# Side-chain swaps in a minibinder against 5-formyltetrahydrofolate cyclo-ligase

The starting design was a helical minibinder of 90 residues, directed at 5-formyltetrahydrofolate cyclo-ligase from Eubacteriales Family XII. Incertae Sedis. All structures and binding changes were predicted by computer, and none was measured experimentally.

Target sequence: MTKKALRSDIIKKRQSIDERVRVNAPAIILDKLLSMPEFTHANVISSFVSFRDELEMNAINTFIIAKHKTLLLPYIDSNPKKMVFYKVEDLSQLVKNDFGIFEPDPSIHKRFDPQEIECVLTPGVAFDMRGFRLGYGGGFYDKFFSEIKKTTPKIGVAYEMQFVETLPVEEYDQPITHLVTETGIRVFMSS

Starting design: DIMDEIIDEVIDQLGITNEDELEELFEKLADKMEELSGESKKELKKARKRFKSAMSFYRLMFGDDEEVLKTADKIEEFAAELFEELIEAQ

Predicted complex (target, then binder):
């Protein structure tokens, strides 16, 4: 199965996920994150804003702000092509772009150096047994991972149905360090 | 929002592998864009500009695959013709 075919398959299945799972998973995943020193000891955390049917991140992002930690959210820059992370203290200040993604406003939010990030909450379409991630195909997280400290935890946050046994191998990327789903926590060899 | 639905249909094409699926997408886009037929010229021109901006972002997000870029070109050409027809009819 090609990466393109696998993305489509997972995205379609995620659209029809059991509504009870969709509603309950964010709180369950937050509880699991709270058991992880990689998350609880971090004071500067990059996260994401849910896109379409992704795991809803509002509760987790709100929790980070409520604990007086630094929440960083991505803005997609086109020149150069990369993700840039901004500190967000109030989720209501996010701006919806023309594609429908909520993102920080560079005119009011403060930009952070990737080297300051202590924990990365990571989206993806699929994740495998080795900790490899299938994204949407823009390469943004792969480039971003090259800009952070190698020791920084990279925690995939997703529904269990997005976990697969093996991803198609066309290009080697850095694996994530952990995957948290509504069913459990997985730790990968890169510890 | 009708434009959100139109953009959602474009995103669904990520798995399209043949011409039959692409034609199905075009039919869905035409149906959704026809829902804009009651809008003013001003609003239709805004929707066209927003669609072009959204497609720019689509290429940015998904454009490592040359087939995605070719499909995006076809989608933009199809939508541009539909927007022109809608605007002219007002």

The binder sat on the target mainly through helices 1 and 3. On helix 1, Ile7 and Ile11 lay against target Phe99, while Asp4 paired with target Lys96, and Asp8 and Asp12 with target Arg52. Helix 3 placed Arg50 and Ser53 beside target Asp98, and Phe57, Leu60, Met61 and Phe62 along a surface formed by target Ile76, Phe99, Ile101, Tyr136 and Phe140.

Each mutant carried swaps in the binder and was compared with the template, the best design up to that point.

## Leu14Ser + Phe57Glu + Glu67Ala

Under these swaps, interaction with the target was predicted to be strongly disfavoured. No reliable pose emerged. Leu14 and Glu67 had only grazed the target, whereas Phe57 had rested on its Ile76, Phe99 and Ile101. A charge in that nonpolar patch was the likeliest cause, though it was not tested alone.

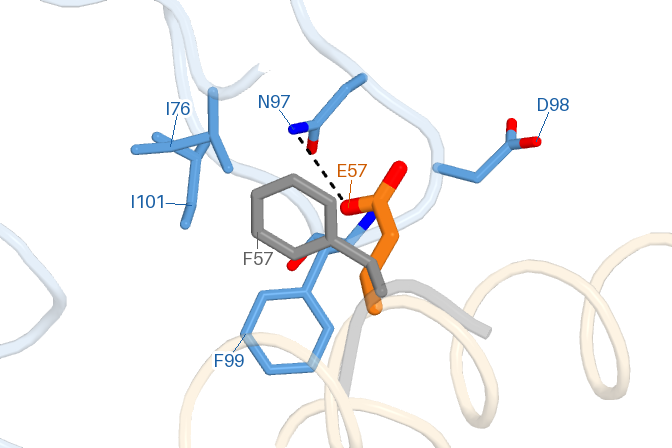
Phe57Glu near target Ile76, Phe99 and Ile101, with the old side chain gray, the new one orange and target residues blue. Throughout, dashed lines are the polar contacts of just the one model drawn; the text follows the consensus of the predictions, so the two can differ.

## Arg50Gln + Leu60Glu + Glu67Met

For this mutant, expected binding was far weaker than the template's. Its position on the target could not be assigned with confidence. Arg50 had lain against target Asp98, and Leu60 against target Ile76, Ser78, Lys81 and Phe140. Glutamate may have been too polar for the latter site despite the nearby lysine.

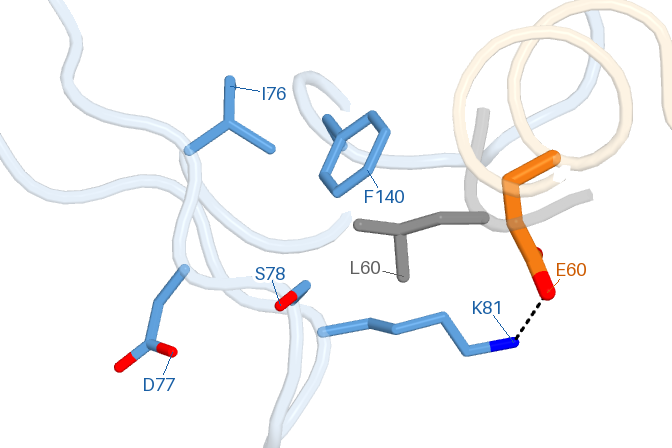
Leu60Glu near target Ile76, Ser78, Lys81 and Phe140.

## Ile11Gln + Leu14Tyr + Arg50Glu + Phe57Met

Built from the template, this mutant was modelled as the weaker binder. Gln11 hydrogen-bonded to the backbone of target Phe99, and Tyr14 to target Arg7 and the Tyr136 backbone. However, Gln11 lost target Phe51, Met57 lost target Ile76 and Ile101, and Glu50 left the like-charged target Asp98. Binder Asp8 also gave up its salt bridge. The new hydrogen bonds apparently did not repay these losses.

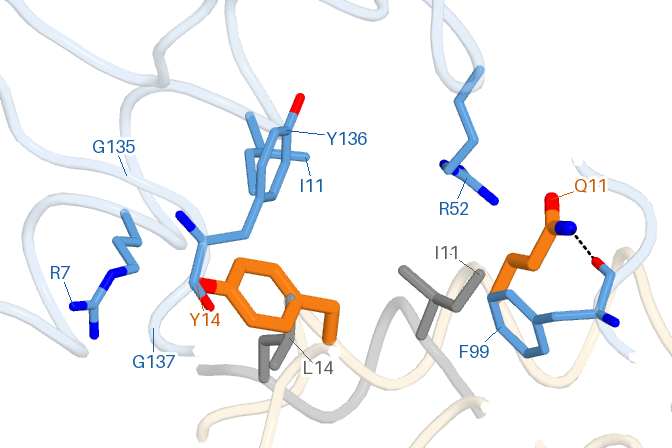
Ile11Gln and Leu14Tyr near target Arg7, Arg52, Phe99 and Tyr136.

## Glu67Asp

Under this swap, predicted interaction with the target was essentially unaffected. Glu67, on helix 4, had only brushed target Lys4, and the shorter aspartate formed a salt bridge with it. Exposed ion pairs often gain little over hydration, which may explain the result. The starting design remained the template.

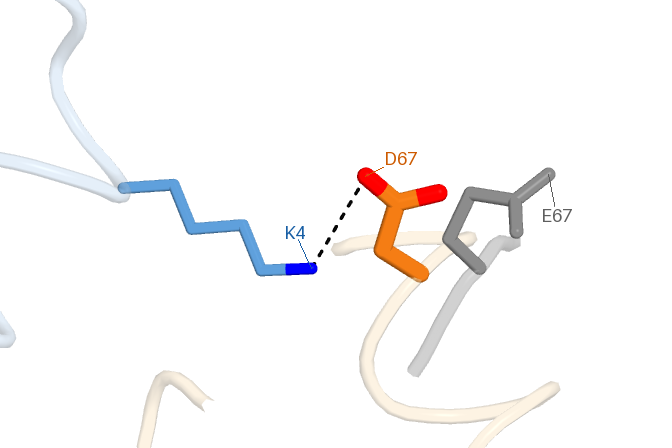
Glu67Asp beside target Lys4.

## Ile11Pro + Leu60Phe + Met61Leu

Expected binding for this mutant fell far below the template's. No dependable pose was obtained. Ile11 had touched target Phe51, Arg52 and Phe99, and Leu60 and Met61 had shared target Ile76 and Phe140. Proline probably disturbed helix 1, although the reshaped side chains on helix 3 could also have contributed.

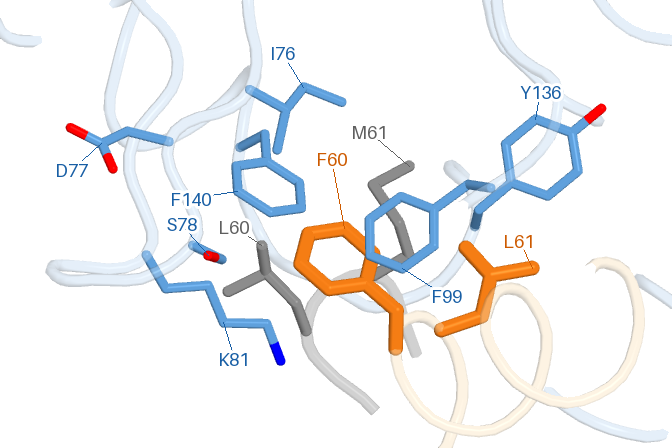
Leu60Phe and Met61Leu near target Ile76, Lys81, Phe99 and Phe140.

## Val10Ile + Glu39Leu + Met61Phe + Glu67Asp

This mutant was predicted to be the stronger binder and became the template. Where Met61 had touched target Ile76 and Phe140, Phe61 nestled among target Phe51, Phe99, Ile101 and Tyr136, keeping the backbone hydrogen bond to target Gly138. Asp67 again paired with target Lys4, and salt bridges appeared from binder Arg50 to target Asp98 and from binder Asp64 to target Arg7.

Ile10 and Leu39 made no lasting contact, and Glu67Asp alone had been neutral. A ring entering an aromatic cluster was therefore the most plausible source of the gain, though Met61Phe was not isolated.

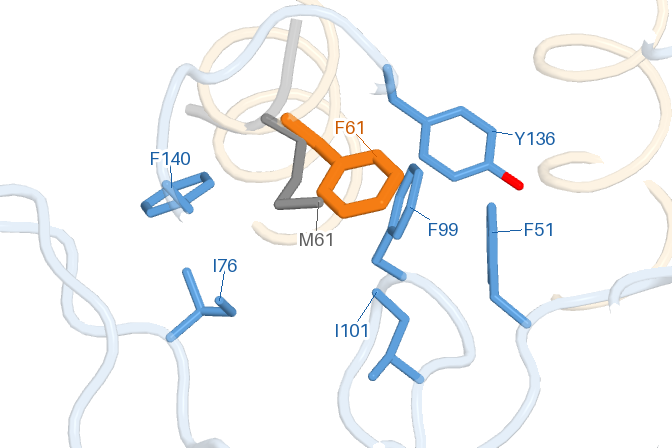
Met61Phe among target Phe51, Phe99, Ile101 and Tyr136.

## Asp4Glu + Ile7Val + Ala47Glu

With these swaps, the modelled interaction was favoured, and all three were carried forward. Glu4 kept the salt bridge to target Lys96, the smaller Val7 still met target Phe99, and Glu47 stayed clear of the interface. Binder Leu60 lost touch with target Phe140. The contacts did not explain the improvement.

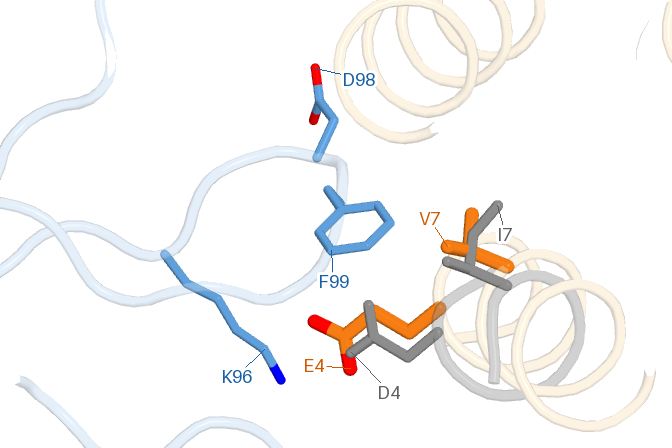
Ile7Val and Asp4Glu near target Lys96, Asp98 and Phe99.

## Phe57Tyr + Ala79Met + Glu85Lys

For this mutant, binding was expected to be weaker than the template's. Tyr57 retained target Ile76, Asn97 and Phe99 but lost Ile101. Positions 79 and 85, on helix 4, made no steady contact before or after, so any effect of theirs was presumably indirect.

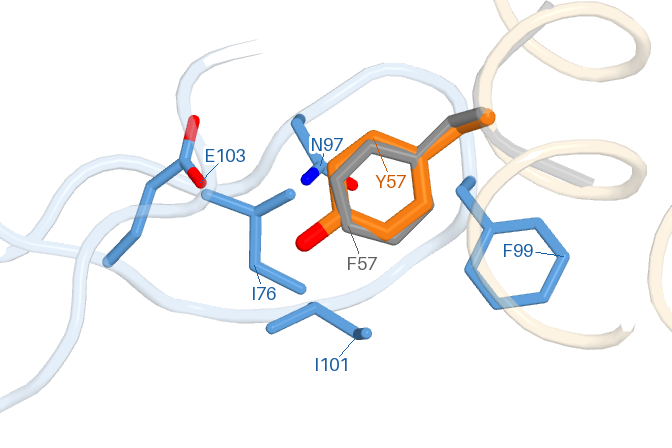
Phe57Tyr near target Ile76, Asn97, Phe99 and Ile101.

## Arg48Lys + Phe57Tyr + Glu81Lys

Relative to the template, this mutant was the weaker binder in the prediction. Tyr57 held target Asn97 and Phe99 but neither isoleucine, and binder positions 48 and 81 remained outside the interface. The added hydroxyl could not be separated from the accompanying swaps as a cause.

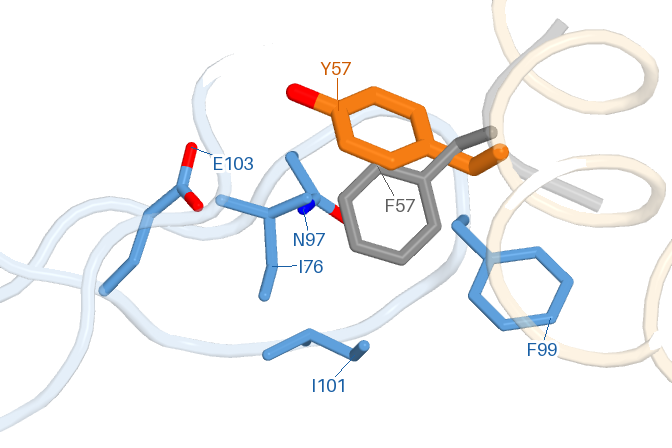
Phe57Tyr with target Ile76, Phe99, Ile101 and Glu103.

## Leu14Ala

Under this swap, interaction was predicted to be favoured, and the mutant became the template. Neither residue at this loop position after helix 1 touched the target consistently. The gain belonged to this swap alone, but the contacts offered no reason for it. A smaller side chain may have let the loop settle more easily.

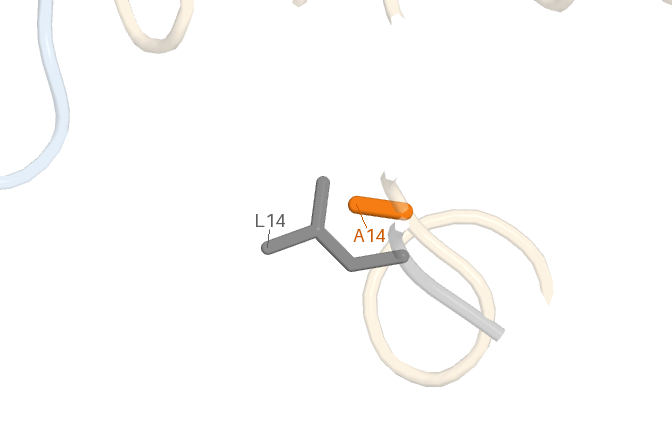
Leu14Ala, with no target residue close enough to be drawn.

## Phe57Leu + Phe61Gln + Asp67Gln

Expected binding here was much weaker than the template's. The mutant could not be placed reliably on the target. It lacked both rings that had met target Phe99 and Ile101, as well as the charge that had paired with target Lys4. Loss of aromatic packing was the probable main cause.

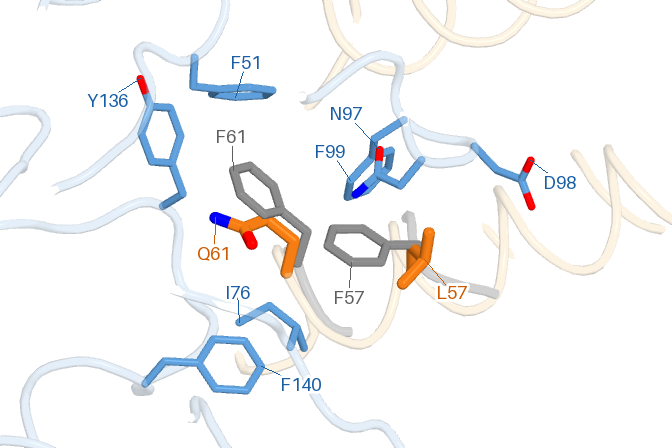
Phe61Gln and Phe57Leu near target Phe51, Ile76, Phe99 and Tyr136.

## Ile11Thr + Leu60Ile + Phe61Met

This mutant was modelled as by far the weaker binder. Thr11 hydrogen-bonded to target Arg52 but lost target Phe51, and Met61 no longer reached target Phe51, Ile101 or Tyr136. Ile60 and Met61 picked up target Phe140, and binder Asp64 paired with target Lys81. These gains seemed poor compensation for leaving the aromatic cluster.

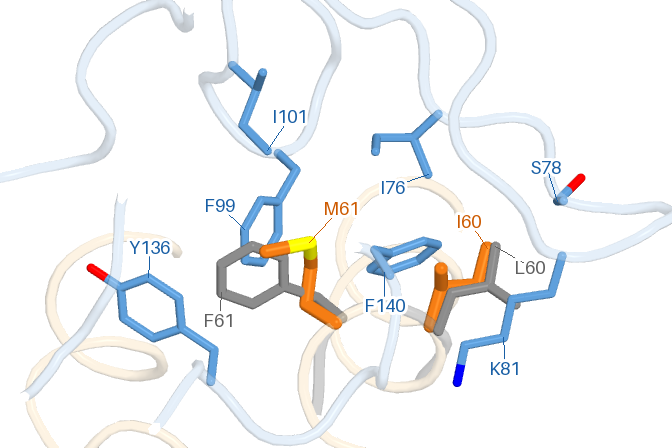
Phe61Met and Leu60Ile near target Phe99, Ile101, Tyr136 and Phe140.

## Phe57Tyr

Under this swap alone, predicted interaction was about unchanged, and the template was retained. Like phenylalanine, Tyr57 lay against target Ile76, Asn97, Phe99 and Ile101. The earlier losses with tyrosine thus probably involved the accompanying swaps, although that template had also lacked Leu14Ala.

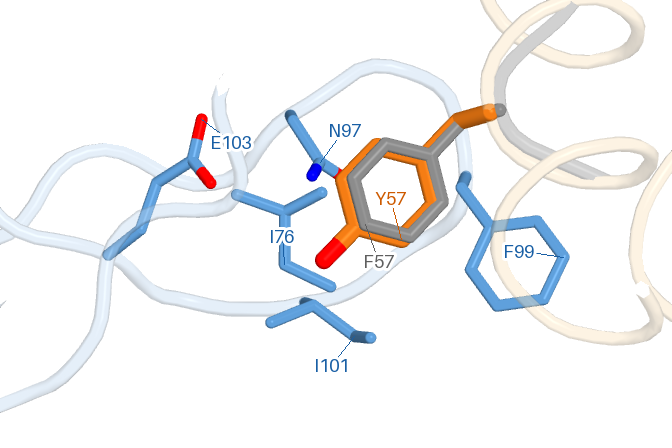
Phe57Tyr alongside target Ile76, Asn97, Phe99 and Ile101.

## Gly15Phe + Arg50Ala + Tyr58Phe

For this mutant, computed binding was far below the template's. Phe15 leaned on target Arg7 and Ser8, but the backbone hydrogen bond from Gly15 to target Lys4 was gone. Ala50 could not form the salt bridge to target Asp98, while Phe58 preserved the contact with target Phe99. The loop may have needed glycine's conformational freedom, and the lost ion pair may have added to the cost.

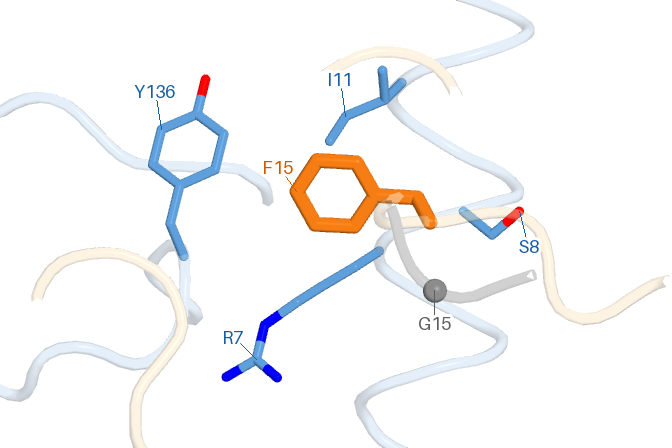
Gly15Phe near target Arg7, Ser8, Ile11 and Tyr136, with the old binder laid onto the new pose.

## Ser53Tyr + Leu60Ile + Asp67Arg

Compared with the template, this mutant was predicted to be the weaker binder. Tyr53 touched target Asn97 and Asp98 but lacked serine's hydrogen bond to the latter. Arg67 set a positive charge near target Lys4, which lost both its salt bridge and its hydrogen bond with binder Gly15. Ile60 added target Phe140, apparently too little to offset these polar losses.

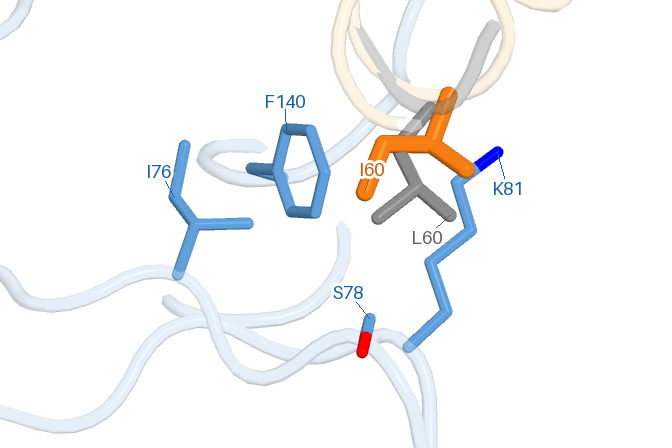
Leu60Ile near target Ile76, Ser78, Lys81 and Phe140.

## The resulting design

The best design was the Leu14Ala mutant, which also carried Asp4Glu + Ile7Val + Val10Ile + Glu39Leu + Ala47Glu + Met61Phe + Glu67Asp. Its interface was modelled with confidence, and its predicted binding was far better than that of the starting design.

Final sequence: DIMEEIVDEIIDQAGITNEDELEELFEKLADKMEELSGLSKKELKKERKRFKSAMSFYRLFFGDDEDVLKTADKIEEFAAELFEELIEAQ

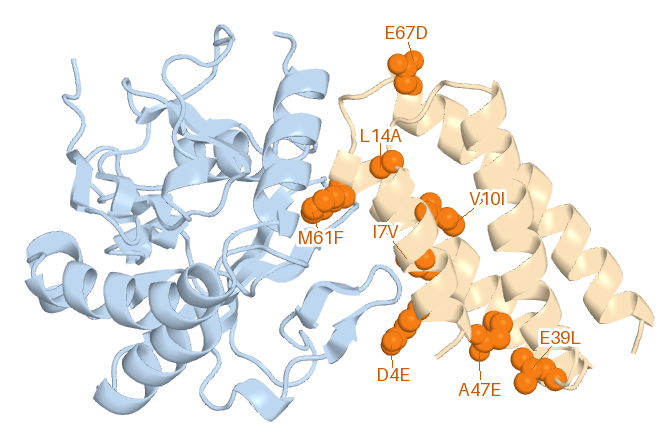
The final complex, with the target pale blue, the binder pale orange and side chains that differ from the start as orange spheres.

## What the target wants from a binder

The predictions favoured a nonpolar centre around target Phe99. On the binder, this meant phenylalanine at 61 reaching target Phe51 and Tyr136, phenylalanine or tyrosine at 57, and isoleucine at 11, supported by Val7, Tyr58, Leu60 and Phe62.

Around that centre, the favoured design matched the target's charges. Acidic binder residues at 4, 8, 12, 64 and 67 faced target Lys96, Arg52, Arg7 and Lys4, while binder Arg50 and Ser53 held target Asp98. The loop after helix 1 fared best with small residues, Ala14 and Gly15.

The predictions argued against polar residues or proline at 11, non-aromatic residues at 57 and 61, a charge at 60, bulk at 15 or 53, and mismatched charges at 50 or 67. These warnings came from combined swaps, so they applied less certainly to any single position.